Designing a minibinder against a charged helical surface of a DUF2203 protein

How does a small protein hold on to a helix whose hydrophobic side chains lie scattered among charges of both signs? That is the problem posed by our target, a DUF2203 domain-containing protein. Covering its nonpolar groups is favorable, but it can also strip water from nearby arginines and carboxylates, which then need partners.

Here is the target sequence: MTWIMKTFRLEEATALLGTLRPLVCEIVRLRRDLAIGLLEVDAAARMQPDAGMSGRAATLANQARVLQARIARLAEDIQSYGCTLKDIDLGLLDFPAIRSGQLINLCWKLDEPTIAFWHGMDEGFAARKSLSRRRNQ

And here is our starting minibinder, 73 residues long: MEEKKEKMEELIEEFRPDHPEIAEILEVLIEFLFKAKARGDEEDVEAIRKRIRERLSEIDHDHREFEEILEEV

Structure prediction before any mutation:
Amino acid sequence: MTWIMKTFRLEEATALLGTLRPLVCEIVRLRRDLAIGLLEVDAAARMQPDAGMSGRAATLANQARVLQARIARLAEDIQSYGCTLKDIDLGLLDFPAIRSGQLINLCWKLDEPTIAFWHGMDEGFAARKSLSRRRNQ
Amino acid sequence: MEEKKEKMEELIEEFRPDHPEIAEILEVLIEFLFKAKARGDEEDVEAIRKRIRERLSEIDHDHREFEEILEEV
């Protein structure tokens, strides 16, 4: 590894949520719109199989390609802050951090008001643990 | 809320024989509906509800029960 990984303090990552939440909300909505759009392409193609490049299916496919490009650009924008977009459908972000001298991920998803969980680098969402101080006692 | 989703899935199966493409779209839309509801995104819930209503308007089956569940939010 020849690059330096950015790591976050909890308060630093939490402060970014004001900027990131609307972006993550948008990418979740775009991903949903793409999923529906692809179903509509398939439906239109089945209803007019011989329509070719000027048919409804071709028009909808072009709209889907535009959505795919928008999603890719937005994902790059989100991740340019130093976090990883782990699951677009959940709006799930991981922020690299140091906890007790070890590299871990702070874990947040769109429906959560703040960053309250973490997991190890070799773990994922299902294994995440609370940052709660009561549990540390 | 899981009971409502399961009931909507059962009702979609009544539409499927005559409207298989719409049934497929409705299945995906209700998945997104309940995900948006779970995260408290009421603006997105309403946006998805409107898209579901648009798809229901394309079928000629009685879908009143489906609509009633949809509007309960």

However plausible they look, all the structures and binding effects that follow are computed, and none has been measured.

At the start, the binder's second helix lays Ile25, Val28, Leu29 and Phe32 along the target's Glu40, Leu39, Ile36 and Arg32. At one end of this strip, binder Glu21 and Glu24 pair with target Arg46. At the other, binder Asp41 and Asp44 pair with target Arg29, and Asp44 also reaches target Arg32. From the binder's third helix, Arg51 and Arg55 form salt bridges to target Asp33 and Glu40, respectively. Each variant is built on the best design so far, which we call the baseline, and only an improvement replaces it.

In the A38K variant, predicted recognition of the target is about equal to that of the baseline. Neither alanine nor lysine at this spot on the binder's second helix makes a lasting contact with the target, so the new charge seems to have little to act on.

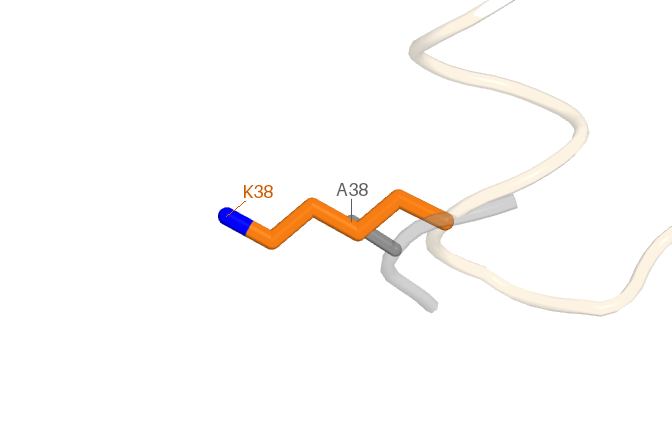
The A38K site, with the old side chain gray and the new one orange; target residues, blue in these close-ups, are too distant to appear here. Dashes in these pictures mark polar contacts in a single prediction; the text goes by what most predictions agree on, which may be fewer bonds.

For binding to the target, E24Q is predicted to be neutral. Binder Glu24 forms a salt bridge with target Arg46 but also sits near the negative Asp42 of the target, while glutamine only grazes target Leu39 and Arg46. Losing an attraction and a repulsion together may roughly cancel.

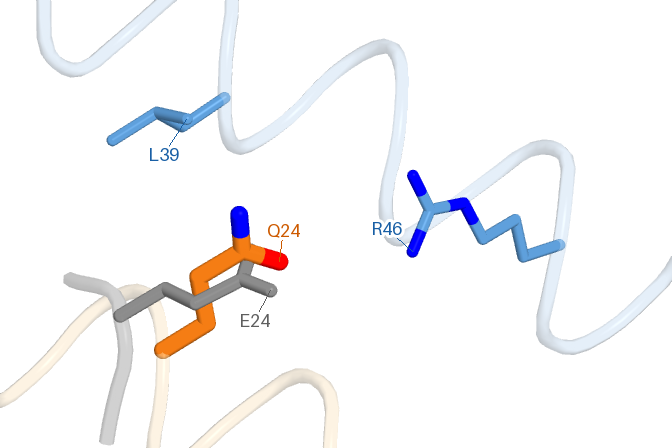
E24Q beside target Leu39 and Arg46.

Once E21Y, A38F, E43F and D44E are made together, the binder is expected to hold the target more loosely. The tyrosine removes the charge that paired binder Glu21 with target Arg46, and the acid facing target Arg29 and Arg32 grows longer. No reliable bound arrangement emerges, and we cannot single out one substitution.

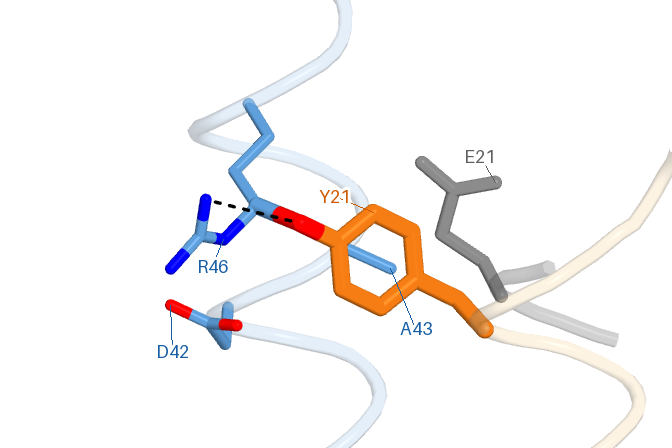
E21Y with target Asp42, Ala43 and Arg46.

In the I25W variant, computed recognition is poorer than in the baseline. Binder Ile25 rests against target Glu40 in the middle of the interface. The tryptophan's placement is uncertain, but its large ring may be hard to fit between the helices.

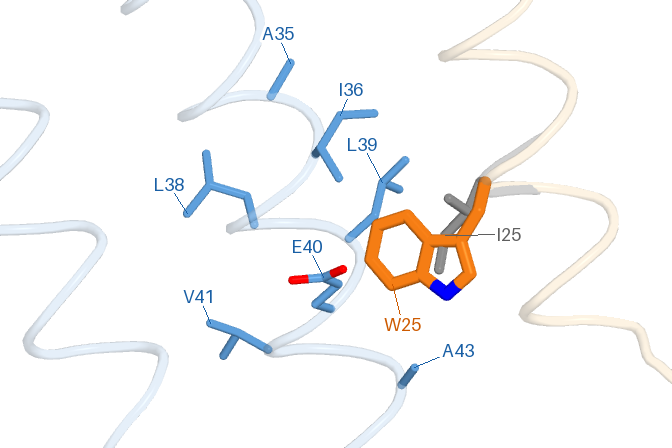
I25W laid onto the earlier design's pose, with target Ala35, Ile36, Leu38, Leu39, Glu40, Val41 and Ala43.

The combination E21K, A38R, D41N and D44E is detrimental to predicted binding. It reverses the charge facing target Arg46 and neutralizes a loop partner of target Arg29. Both changes look unsuited to arginines, though with four substitutions and no dependable model of the complex, that is only an inference.

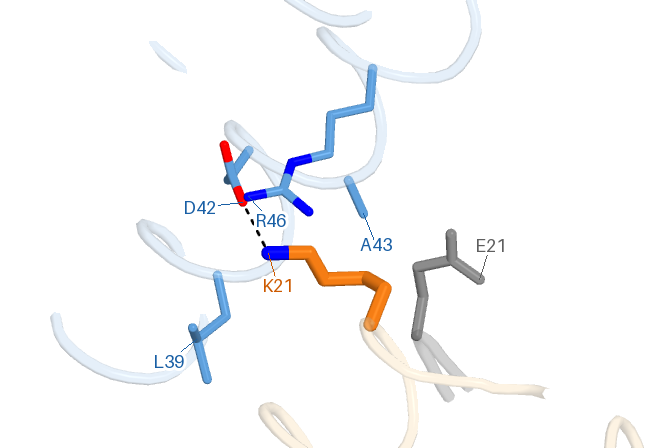
E21K with target Leu39, Asp42, Ala43 and Arg46.

With E43A in place, the binder is predicted to bind more tightly. Glu43, on its third helix, only brushes target Arg29, and the alanine has no persistent contact, so the contacts do not explain the gain. Alanine's strong preference for helices may contribute. This variant becomes our baseline.

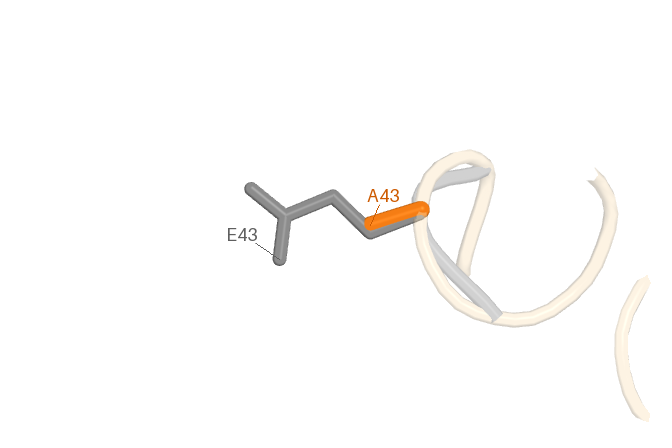
E43A, with the old binder laid onto the new pose and no target residue near enough to draw.

In the E2G variant, modelled recognition is much the same as the baseline's. The position lies at the beginning of the binder's first helix and engages the target with neither residue, which may be why a flexible glycine is tolerated.

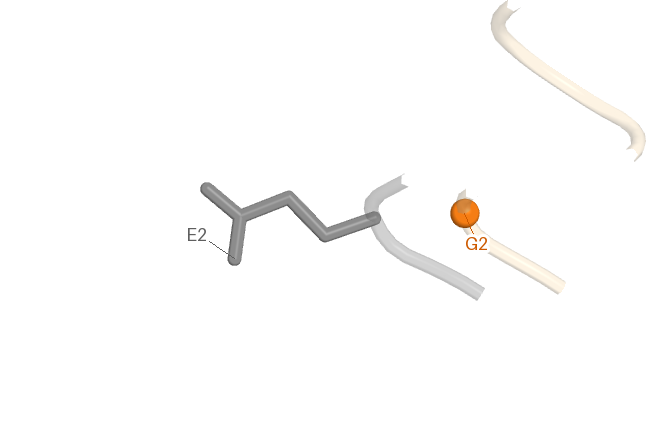
E2G, with no target residue close enough to show.

For predicted binding, the set F32Y, R39P, R51M and R55S is strongly detrimental. It removes the binder arginines that paired with target Asp33 and Glu40, adds a hydroxyl to the ring lying on target Arg32 and Ile36, and puts a proline in the second helix. That proline replaces an arginine close to target Arg29 and Arg32, but any relief of repulsion appears outweighed. The new contacts cannot be established.

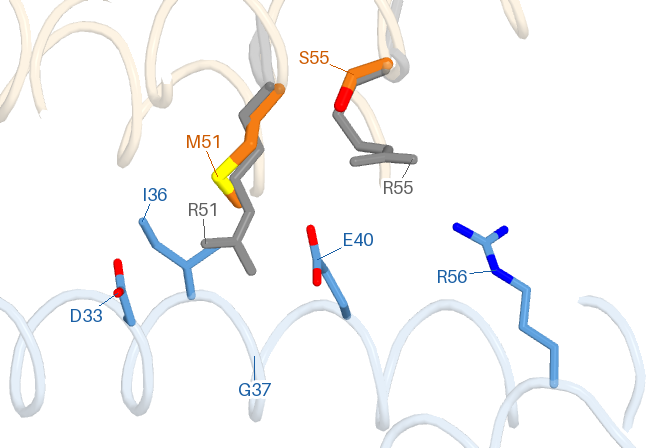
R51M and R55S laid onto the earlier design's pose, with target Asp33, Ile36, Gly37, Glu40 and Arg56.

Once E54K is introduced, the computed binding is looser. Glu54, on the binder's third helix, has no stable partner on the target, and the variant cannot be placed with confidence, so contacts offer no explanation. Reversing the charge might disturb longer-range electrostatics or the binder's own helix.

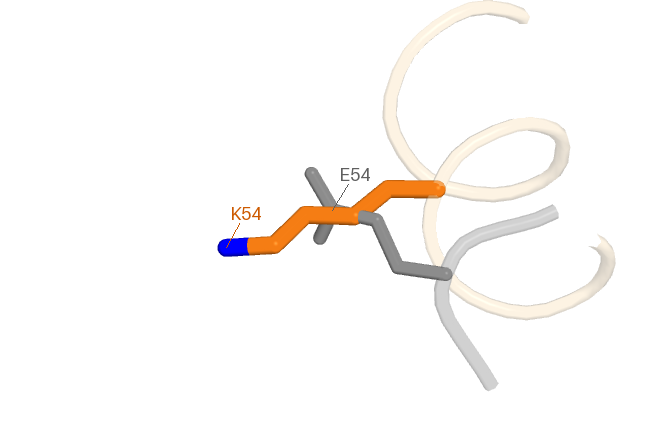
E54K, with no target residue within drawing distance.

In the E58Q variant, recognition is predicted to fall below the baseline's. Glu58, also on the third helix, forms a salt bridge with target Arg56. Glutamine has nearly the same size and shape, so the missing charge is the likely cause, although the variant's bound geometry is unresolved.

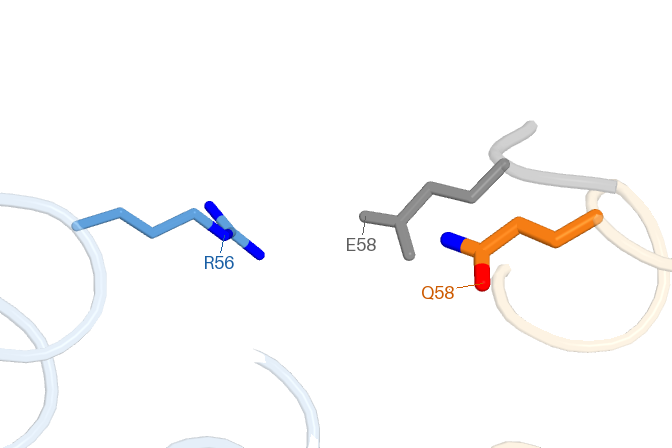
E58Q beside target Arg56.

At the same position, E58D is neutral for predicted binding. The shorter aspartate no longer keeps up the bridge to target Arg56, yet it avoids the penalty that glutamine pays. Together the two variants suggest that a negative charge in this neighborhood matters more than the particular ion pair. The baseline keeps Glu58.

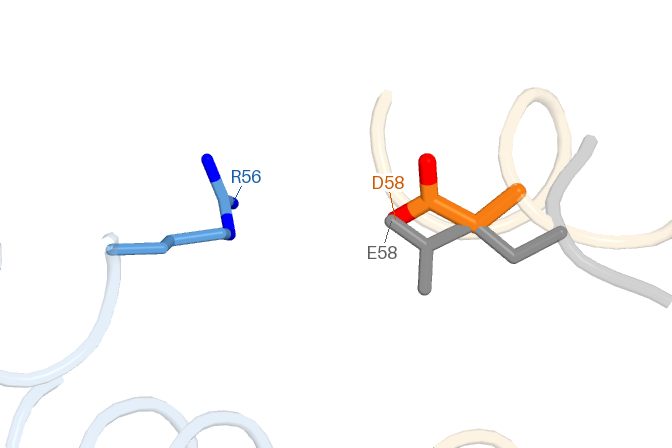
E58D beside target Arg56.

With I25M, F32L, D41F and R51T combined, the binder is expected to bind far more loosely. Two of its packing residues change shape, and it loses the charges that linked Asp41 to target Arg29 and Arg51 to target Asp33 and Glu40. We have no trustworthy picture of this complex and cannot divide the blame.

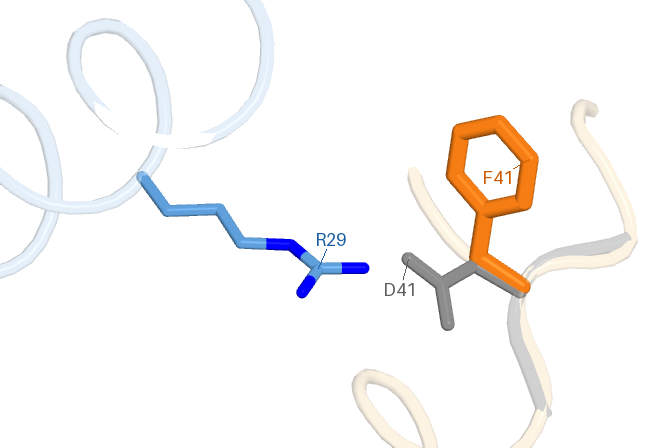
D41F laid onto the earlier design's pose, next to target Arg29.

In the R55K variant, computed recognition stays level with the baseline. Lysine preserves the salt bridge to target Glu40 and is no longer close to target Arg56, while binder Val28 picks up a contact with target Ile36. Either positive side chain seems to serve, and Arg55 stays.

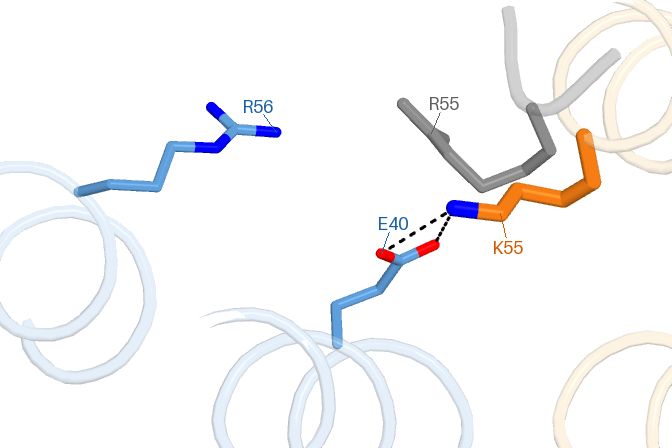
R55K with target Glu40 and Arg56.

Taken together, I25F, R39Y, R51H and E58Q are highly detrimental to modelled binding. We have already seen E58Q hurt alone. Here it comes with a bulkier residue facing target Glu40, a tyrosine where the binder approached target Arg29 and Arg32, and a mostly uncharged histidine in place of the arginine bridging target Asp33 and Glu40. Without a credible bound structure, their shares remain unknown.

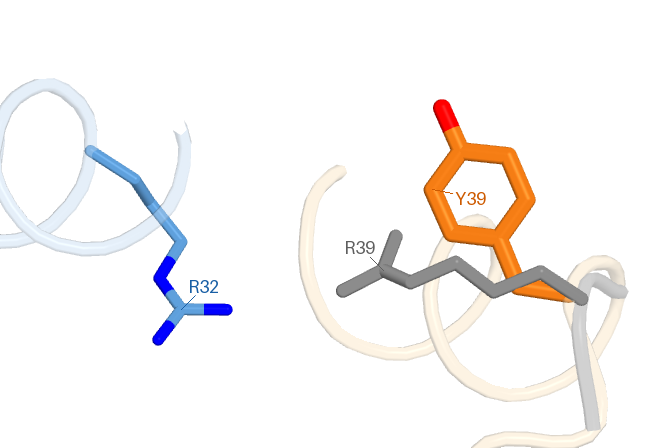
R39Y laid onto the earlier design's pose, next to target Arg32.

Once F32W is made, the binder's predicted grip weakens. Its Phe32 lies against target Arg32 and Ile36, where a flat ring can cover aliphatic carbon. Where the tryptophan settles is unclear, but its extra bulk or its polar ring nitrogen may suit that patch less well.

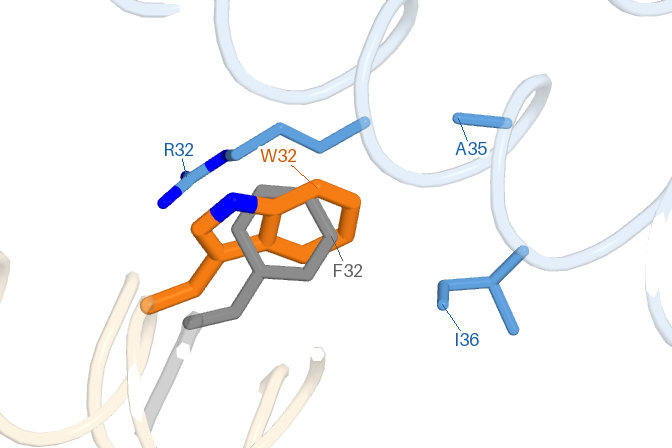
F32W with target Arg32, Ala35 and Ile36.

In the R51A variant, predicted recognition is greatly improved over the baseline. Binder Arg51 bridges target Asp33 and Glu40 and leans on target Ile36, whereas alanine hardly reaches Ile36 and Glu40. The binder also shifts on the target. Its Glu21 leaves target Ala43 for Ala44 and gains both packing and a salt bridge with target Arg56, while its Val28 and Leu29 let go of target Leu39 and Ile36. Removing the long side chain may let the binder find a better overall seat, even at the price of good-looking salt bridges. We carry R51A forward with E43A.

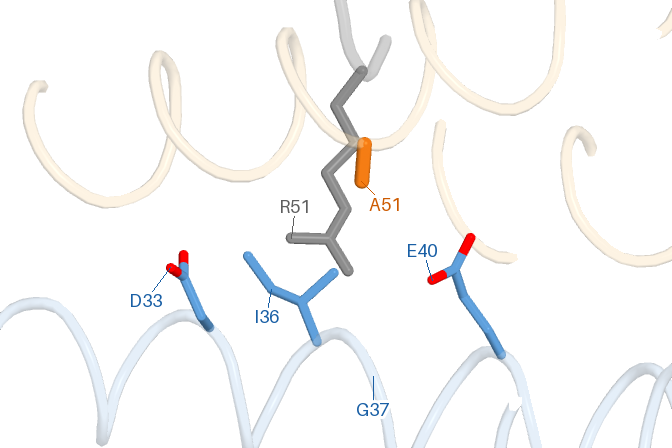
R51A with target Asp33, Ile36, Gly37 and Glu40.

For binding to the target, the group D44T, I48V, A51R and I59Y is predicted to be beneficial. Binder Thr44 offers target Arg32 a hydrogen bond in place of a salt bridge, and the smaller Val48 keeps the contact with target Ile36. The returning Arg51 lies along target Ile36 and Glu40 and pairs with Glu40, now without Asp33. Position 59, in a binder loop, has no lasting contact before or after. Elsewhere, binder Ile25, Val28 and Phe32 gain contacts with target Arg56, Leu39 and Ile36, respectively.

So arginine at binder position 51 is compatible with a better design. Perhaps its changed neighbors let it lie differently, but nothing isolates any one substitution here. All four enter the baseline.

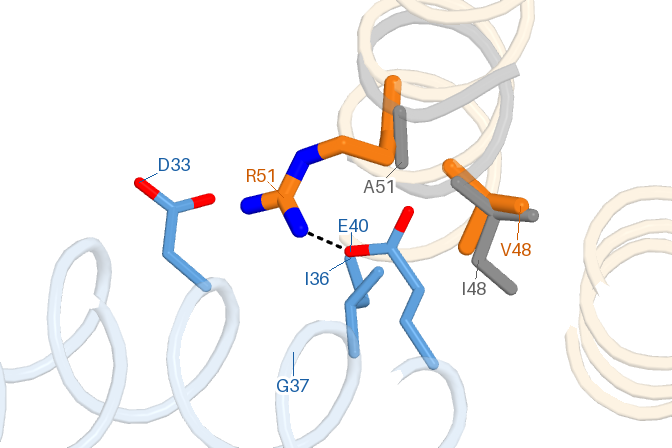
A51R and I48V with target Asp33, Ile36, Gly37 and Glu40.

With A47K added, the binder is modelled as binding more loosely. Ala47, on its third helix, sits against target Arg32. Lysine keeps that contact, adds target Ile36 and forms a salt bridge with target Asp33, but it also comes close to target Arg29. Repulsion and the cost of partly burying a charge may outweigh the new pairing, and we keep the alanine.

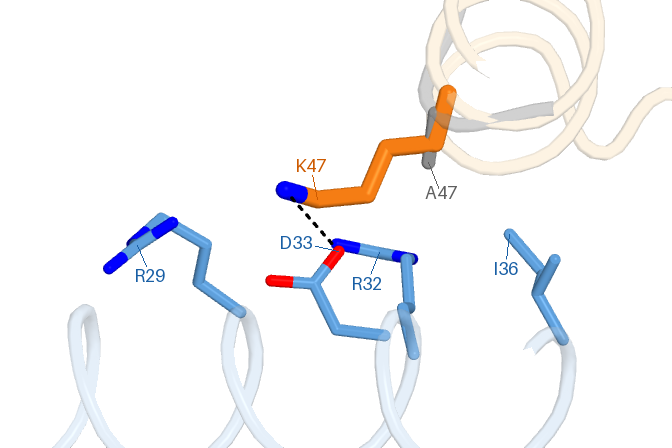
A47K with target Arg29, Arg32, Asp33 and Ile36.

In the R49K variant, expected recognition is about equal to the baseline's. This substitution on the binder's third helix conserves the charge, and neither side chain stays in touch with the target. It is not carried forward.

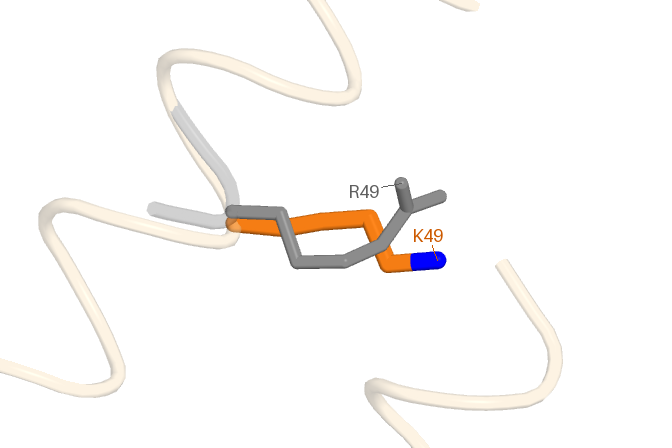
R49K, with no target residue near enough to appear.

The best design therefore carries E43A, D44T, I48V and I59Y, with position 51 back at its original arginine. Its predicted binding is far better than that of the start, and its interface is modelled with confidence.

Here is its sequence: MEEKKEKMEELIEEFRPDHPEIAEILEVLIEFLFKAKARGDEATVEAVRKRIRERLSEYDHDHREFEEILEEV

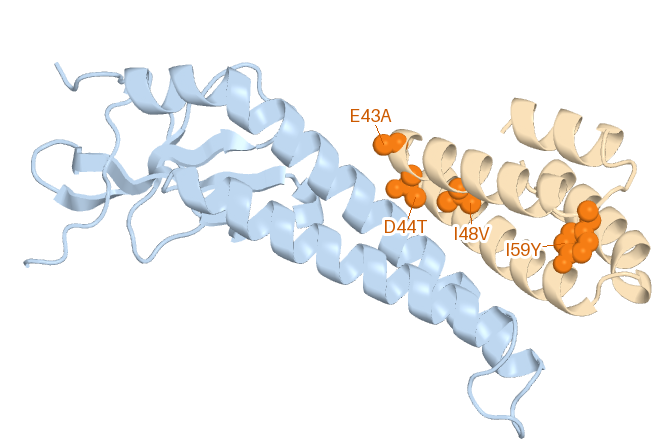
The whole final complex, with the target pale blue, the binder pale orange and the side chains that differ from the start as orange spheres.

What, then, does this target want? The predictions favor a nonpolar strip made of binder Ile25, Val28, Leu29, Phe32 and Val48, covering target Ile36, Leu39, Glu40 and Ala43. They favor restraint in size there, since tryptophan does worse at both binder positions 25 and 32. Facing target Arg32, the favored design uses small residues, Ala47 for packing and Thr44 for a hydrogen bond, with alanine preferred to glutamate at neighboring binder position 43.

Around the strip, the predictions favor complementary charges. Binder Glu21 and an acid at position 58 lie toward target Arg56, and arginine or lysine at binder position 55 answers target Glu40. Binder Glu24 pairs with target Arg46, though its charge seemed dispensable in the starting design. Binder position 51 appears to depend on its surroundings and is best judged together with them. The things to avoid on the binder are lysine at 47 or 54 and a loss of charge at 58. Be wary, too, of judging a design by its salt bridges alone, because on this surface predicted binding can fall when one is added and rise when one is taken away.